# Designing a minibinder against a CutC homolog

The target is the copper homeostasis protein CutC homolog from Bacteroidota.

Target sequence: MKYNLEVCSFTIQSCIIAEEAGAARVELCDNPLEGGTTPSYGTIKNARDKISIQLFPIIRPRPRDYFYDDDEWQIVVDDIAMCKDLGCNGISVGVQKSGGEIDAGRLKRIVELAWPMEA

Starting binder sequence: QYDLIVSVRVYDEDGDDDVVVPFKAHFPADEERVRSAMKKIAEELEDEDFDIGLIGAILQELQ

Computed backbone of the complex, before any changes:
């Protein structure tokens, strides 16, 4: 069994460092003190331009829980499309119901929306 | 100074077998230490019998 290194990065420079060090994949985030939120379009675009390894932005429109209302959910949907258009290899996302359990319905939609990106 | 949160996730080629070890490092003052640590971890993972304790120790030294 072979294992690969993924690095969670909060800047384009740390993406480059991760690639140079031999990481196979970068999870790109913004707002490190908030646990990571969706990076801006410009951040993702420029990171894609600077690294060749797998790029997986976080899709998280706001901190706190993953129980998104309809407007927040639409942001998730739109940001998935953005990542696909920018040539990302996948996304990192979580979704839950009001009780905290995994929202399997939304997760299925995310996988469908992300295709052929990995989710 | 500011915190650079770098999480390490280990996953296999055929499936999802994750180890997440969160740590903080200052950037840019910690850039060379972070680069060296990531390189050591990537090299350790080339060994099919890699030592997860060594990976943890490398990350702890970044603190």

All structures and effects described here come from computational predictions of the binding interface, not from measurements.

## The binder's strand and neighboring loops

The first design carries the binder replacement D16P, and predicted affinity is essentially unchanged. Neither Asp16 nor proline makes a lasting contact with the target from this loop position. The starting design remains the incumbent, the best design so far.

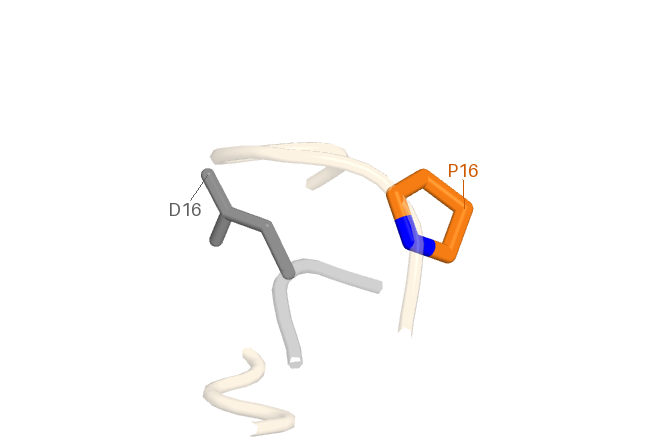
D16P with the old binder laid onto the new pose, old side chain gray and new one orange; target residues, blue in close-ups, are too distant to appear. These views use one predicted model apiece and draw its polar contacts as dashes; the description keeps to bonds found in a majority of the models.

Combining R9M with L45Q is expected to hurt, and the pair is dropped. In the incumbent, binder Arg9 pairs its backbone with target Glu6 and forms a salt bridge to it, despite the like charge of target Arg25 nearby. Binder Leu45, in the helix, rests against target Leu5. The new design cannot be placed reliably. Losing the charge or making a hydrophobic contact polar could each be responsible.

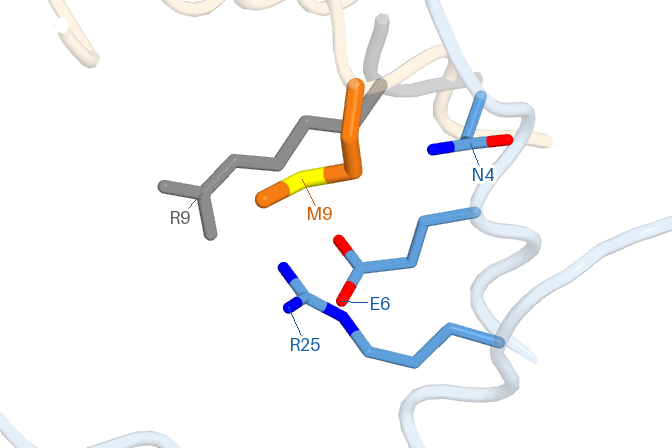
R9M laid onto the earlier design's pose, with target Asn4, Glu6 and Arg25.

With L4A and F27L, predicted affinity increases. Binder Leu4 only grazes target Ser14, whereas the backbone of Ala4 hydrogen-bonds to Ser14 and to the backbone of target Phe10. Binder Phe27 hardly reaches target Ile17, but Leu27 settles against Gln13, Ser14 and Ile17. Binder Val6 also gains backbone pairing with target Cys8, although binder Glu31 loses its hydrogen bond to target Gln13. The smaller side chains may let the binder sit closer, but their contributions cannot be separated. This design becomes the incumbent.

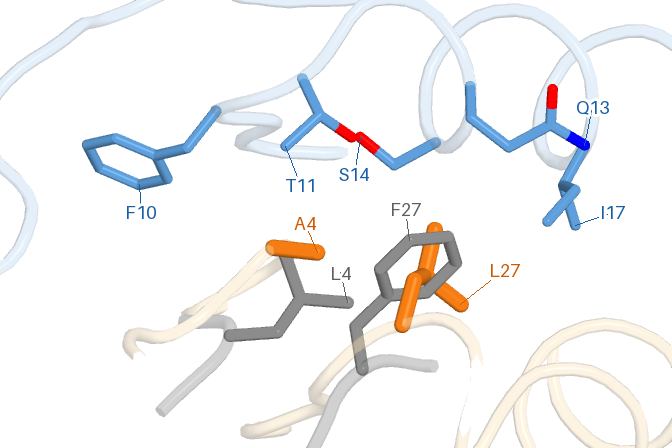
L4A and F27L, with target Phe10, Thr11, Gln13, Ser14 and Ile17.

The next design introduces I5Y, Y11V and K39Q, and the modelled interface deteriorates. Binder Ile5 lies against target Val7 and Ser14, while Tyr5 turns to Phe10 and Pro32, and the backbone hydrogen bonds just gained by binder residues 4 and 6 disappear. Binder Val11 keeps its backbone pairing with target Asn4 but lacks the tyrosine's reach to Glu6 and Arg25. Binder Gln39 meets target Ala21 more fully than lysine does. The losses plausibly outweigh that gain, and the incumbent stays.

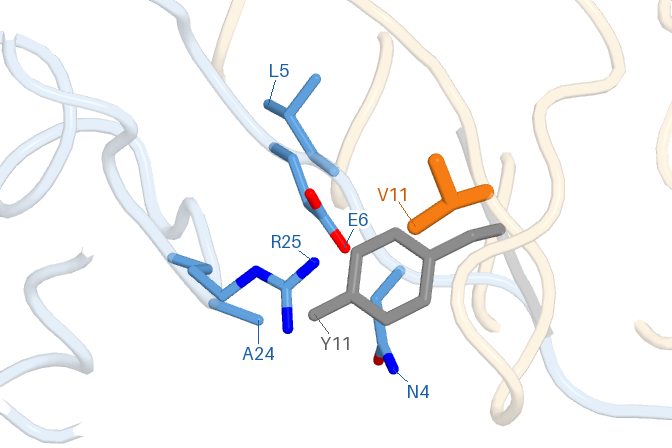
Y11V, with target Asn4, Leu5, Glu6, Ala24 and Arg25.

D12P produces a large increase in predicted affinity. In the incumbent, binder Asp12 touches only target Tyr3; proline touches Met1 as well. Its nonpolar ring probably suits these neighbors better than a carboxylate, and its restricted backbone may steady the end of the strand. Pro12 is carried forward.

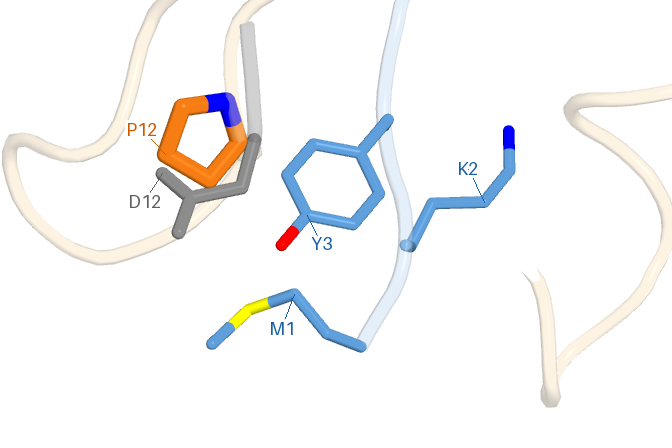
D12P, with target Met1, Lys2 and Tyr3.

S7R is expected to hurt badly. Binder Ser7 hydrogen-bonds backbone to backbone with target Cys8, and with arginine the prediction finds no dependable binding arrangement. A long, charged side chain may not fit where the strands meet, so serine is retained.

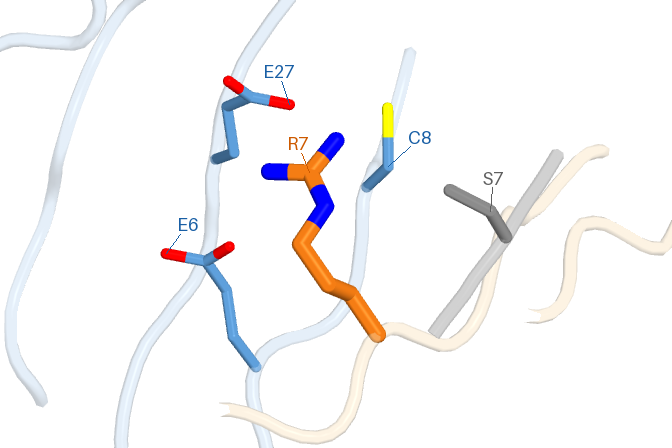
S7R laid onto the earlier design's pose, with target Glu6, Cys8 and Glu27.

Predicted affinity holds about level with A4D and E48Q. Binder Asp4 preserves the backbone bonds to target Phe10 and Ser14 and adds a hydrogen bond to Thr11. Binder residue 48 only brushes target Met1 as either glutamate or glutamine. Meanwhile, binder Asp3 loses contact with target Pro32, and binder Phe50 with target Tyr3. Gains and losses may cancel, and neither replacement is kept.

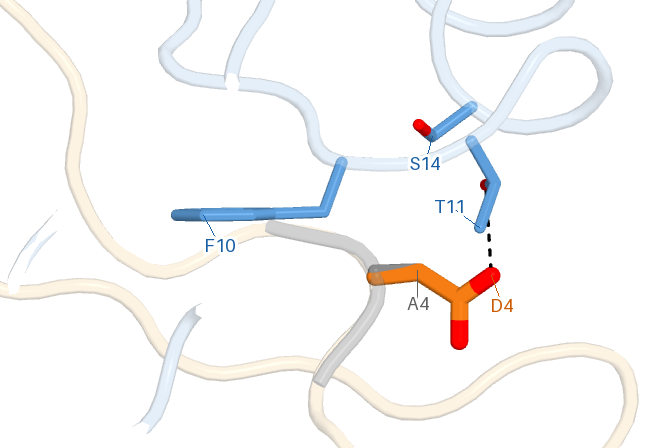
A4D, with target Phe10, Thr11 and Ser14.

When I5Y is made alone, predicted affinity decreases sharply. The contacts of binder Ile5 with target Val7 and Ser14 give way to a complex too uncertain to interpret. The larger ring may be hard to accommodate among this incumbent's other side chains. Isoleucine stays.

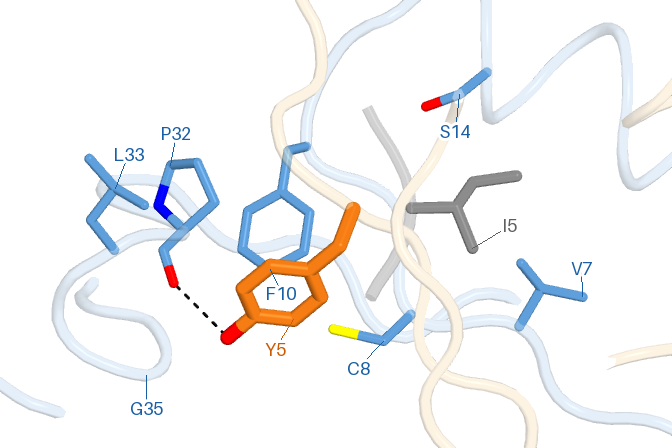
I5Y, with target residues including Val7, Phe10, Ser14 and Pro32.

A design with A4R, I5M and D17P shows a severe deterioration of the modelled interface and is discarded. It has no trustworthy placement to compare with the incumbent, where binder Ala4 and Ile5 sit against the target around Ser14 and binder Asp17 skims target Tyr3. Bulk at position 4 is one possible cause, but no replacement is isolated.

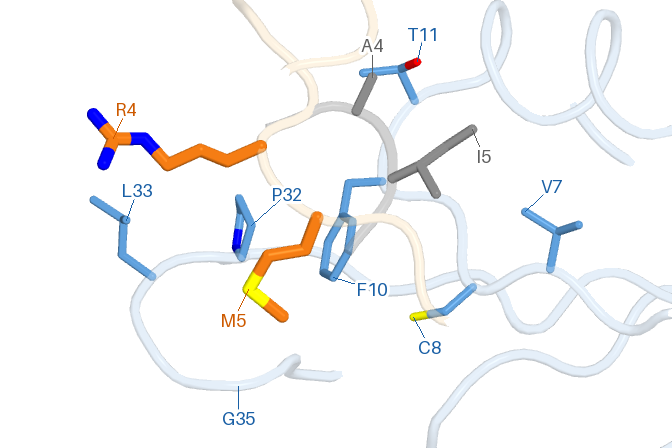
I5M and A4R, with target residues including Val7, Phe10, Thr11 and Pro32.

Y2A lowers predicted affinity greatly. Binder Tyr2 lies against target Thr11 and Pro32 and hydrogen-bonds to Asp30 and the backbone of Asn31. Alanine retains only a faint contact with Pro32, and neighboring binder Asp3 loses its hold on that proline. Tyrosine, which is kept, seems to anchor this end of the binder by offering both a broad ring and a polar tip.

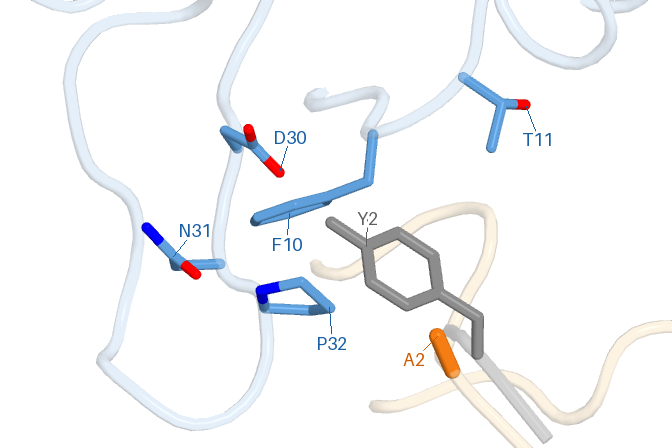
Y2A, with target Phe10, Thr11, Asp30, Asn31 and Pro32.

## The hydrophobic face and the strand edge

Together, L27D and L45I are expected to hurt considerably. Binder Asp27 gives up the leucine's contacts with target Gln13, Ser14 and Ile17, while binder Ile45 still meets target Tyr3, Asn4 and Leu5. Binder residues 2 and 3 also lose contact with target Pro32. A charge in place of a hydrophobic contact makes position 27 the likelier cause, though isoleucine's different shape could contribute. Both leucines remain.

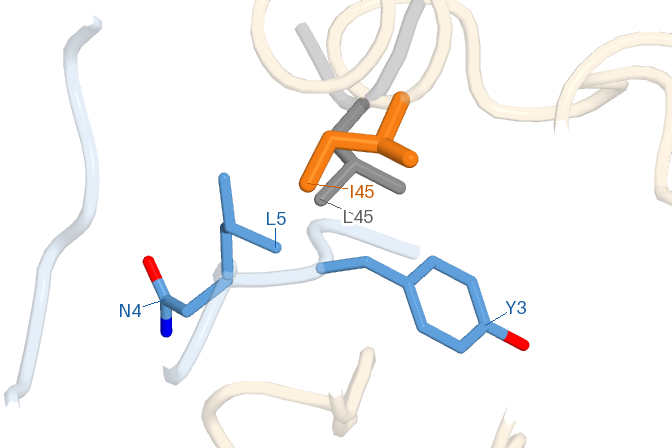
L45I, with target Tyr3, Asn4 and Leu5.

Predicted affinity falls steeply with V10D. Binder Val10 rests on the ring of target Tyr3, and the aspartate design yields no credible bound structure. Aspartate is costly to shield from water and favors strands less than valine does, either of which could explain the result. The incumbent is unchanged.

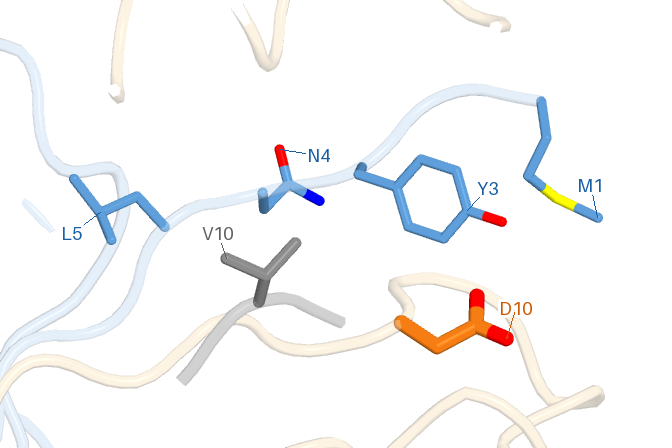
V10D laid onto the earlier design's pose, with target Met1, Tyr3, Asn4 and Leu5.

V6E improves the modelled interface. Binder Glu6 keeps valine's backbone pairing with target Cys8 and its contact with Phe10, though it no longer nestles against Cys8. Elsewhere, binder Tyr2 trades contact with target Pro32 for a hydrogen bond to Gln13, and binder Glu48 pairs its backbone with target Met1. The glutamate forms no salt bridge, so the local contacts do not explain the gain. This design is the new incumbent.

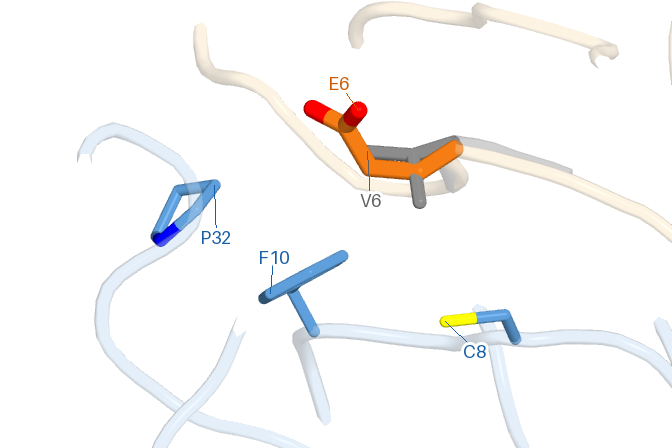
V6E, with target Cys8, Phe10 and Pro32.

## The binder's helix

With L45S, the modelled interface deteriorates markedly. Binder Leu45 spans target Tyr3, Asn4 and Leu5, but serine reaches only Tyr3, and the backbone bond between binder Glu48 and target Met1 is lost. This single replacement suggests that the position needs hydrophobic bulk, consistent with the earlier design containing glutamine there. Leucine is retained.

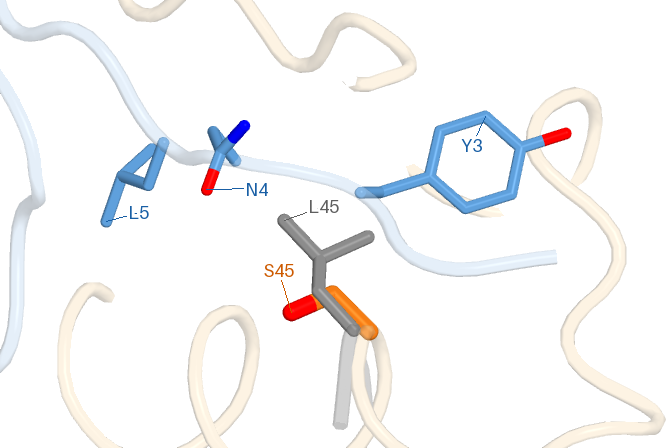
L45S, with target Tyr3, Asn4 and Leu5.

A42V leaves predicted affinity roughly where it was. Both alanine and valine at this binder position sit against target Gly22. Nearby, binder Met38 shifts from target Leu5 toward Val7 and Ala18, and binder Val34 loses target Ile17. The extra bulk appears to redistribute contacts without net benefit, so Ala42 stays.

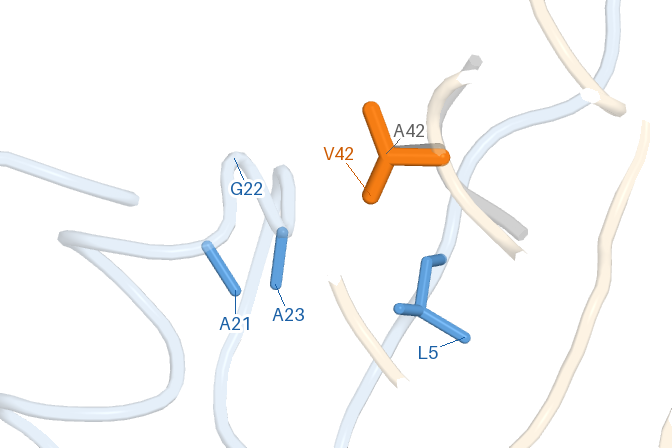
A42V, with target Leu5, Ala21, Gly22 and Ala23.

The combination of R33K, R35L and E46K is expected to hurt. Binder positions 33 and 46 have no persistent target contact before or after. Binder Arg35 touches target Ile17 and forms a salt bridge with Glu20; leucine lies against Ile17, Glu20 and Ala21 but cannot pair with the charge. The lost salt bridge is a plausible cause, although binder Tyr2 also loses its hydrogen bond to target Gln13. The incumbent stands.

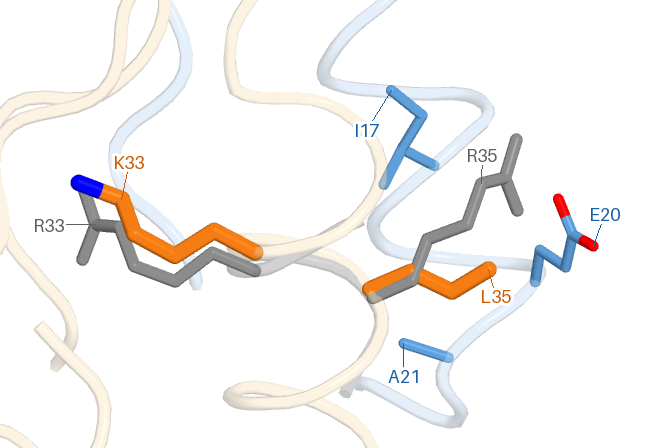
R35L and R33K, with target Ile17, Glu20 and Ala21.

For I5Y, M38L and E46K together, predicted affinity increases. Binder Tyr5 keeps isoleucine's contacts with target Val7 and Ser14, extends to Ser9, and hydrogen-bonds to the backbone of Ser14. Binder Leu38 meets target Val7, Ala18 and Ala21, whereas methionine meets Leu5 and Ala21. Binder Lys46, like the glutamate it replaces, stays clear of the target. All three replacements are kept.

Because I5Y alone is strongly unfavorable in an earlier incumbent, its effect appears to depend on context. Leu38, which also touches target Val7, may make room for the ring, or the binder's Glu6 may reposition the loop. These designs do not distinguish the possibilities.

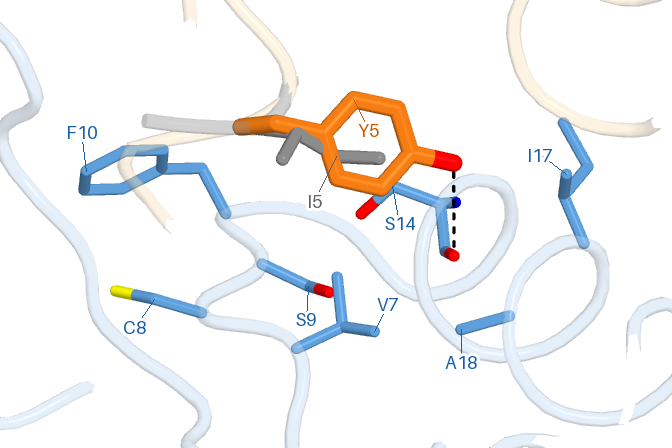
I5Y, with target residues including Val7, Ser9, Ser14 and Ala18.

## The whole interface

This last design is the best overall, carrying L4A, I5Y, V6E, D12P, F27L, M38L and E46K. Its interface is modelled with confidence, and its predicted affinity is far above that of the starting design.

Final binder sequence: QYDAYESVRVYPEDGDDDVVVPFKAHLPADEERVRSALKKIAEELKDEDFDIGLIGAILQELQ

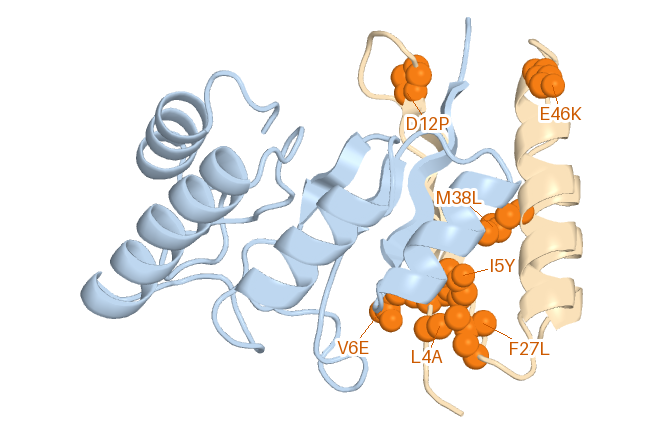
The final complex, with the target pale blue, the binder pale orange, and side chains that differ from the start as orange spheres.

The predictions favor a binder that pairs its backbone along target Lys2, Asn4, Glu6, Cys8 and Phe10. Along the binder's strand, they favor a small residue at 7, hydrophobic valine at 10 and proline at 12, the last two against target Tyr3. Glutamate is preferred to valine at 6. Binder Arg9 and Tyr11, both facing target Glu6, appear worth keeping, though neither is tested alone.

In the binder's loops, the models favor tyrosine at 2 beside target Thr11, a compact residue at 4, and leucine at 27 against target Ile17. In its helix, they favor Leu45 against target Leu5, Arg35 opposite target Glu20, and Leu38 in combination with Tyr5.

The changes to avoid, according to these predictions, are shrinking binder Tyr2, making position 45 small and polar, placing arginine at 7, and putting aspartate at 10 or probably 27. Tyrosine at 5 is favored only in the company of other replacements.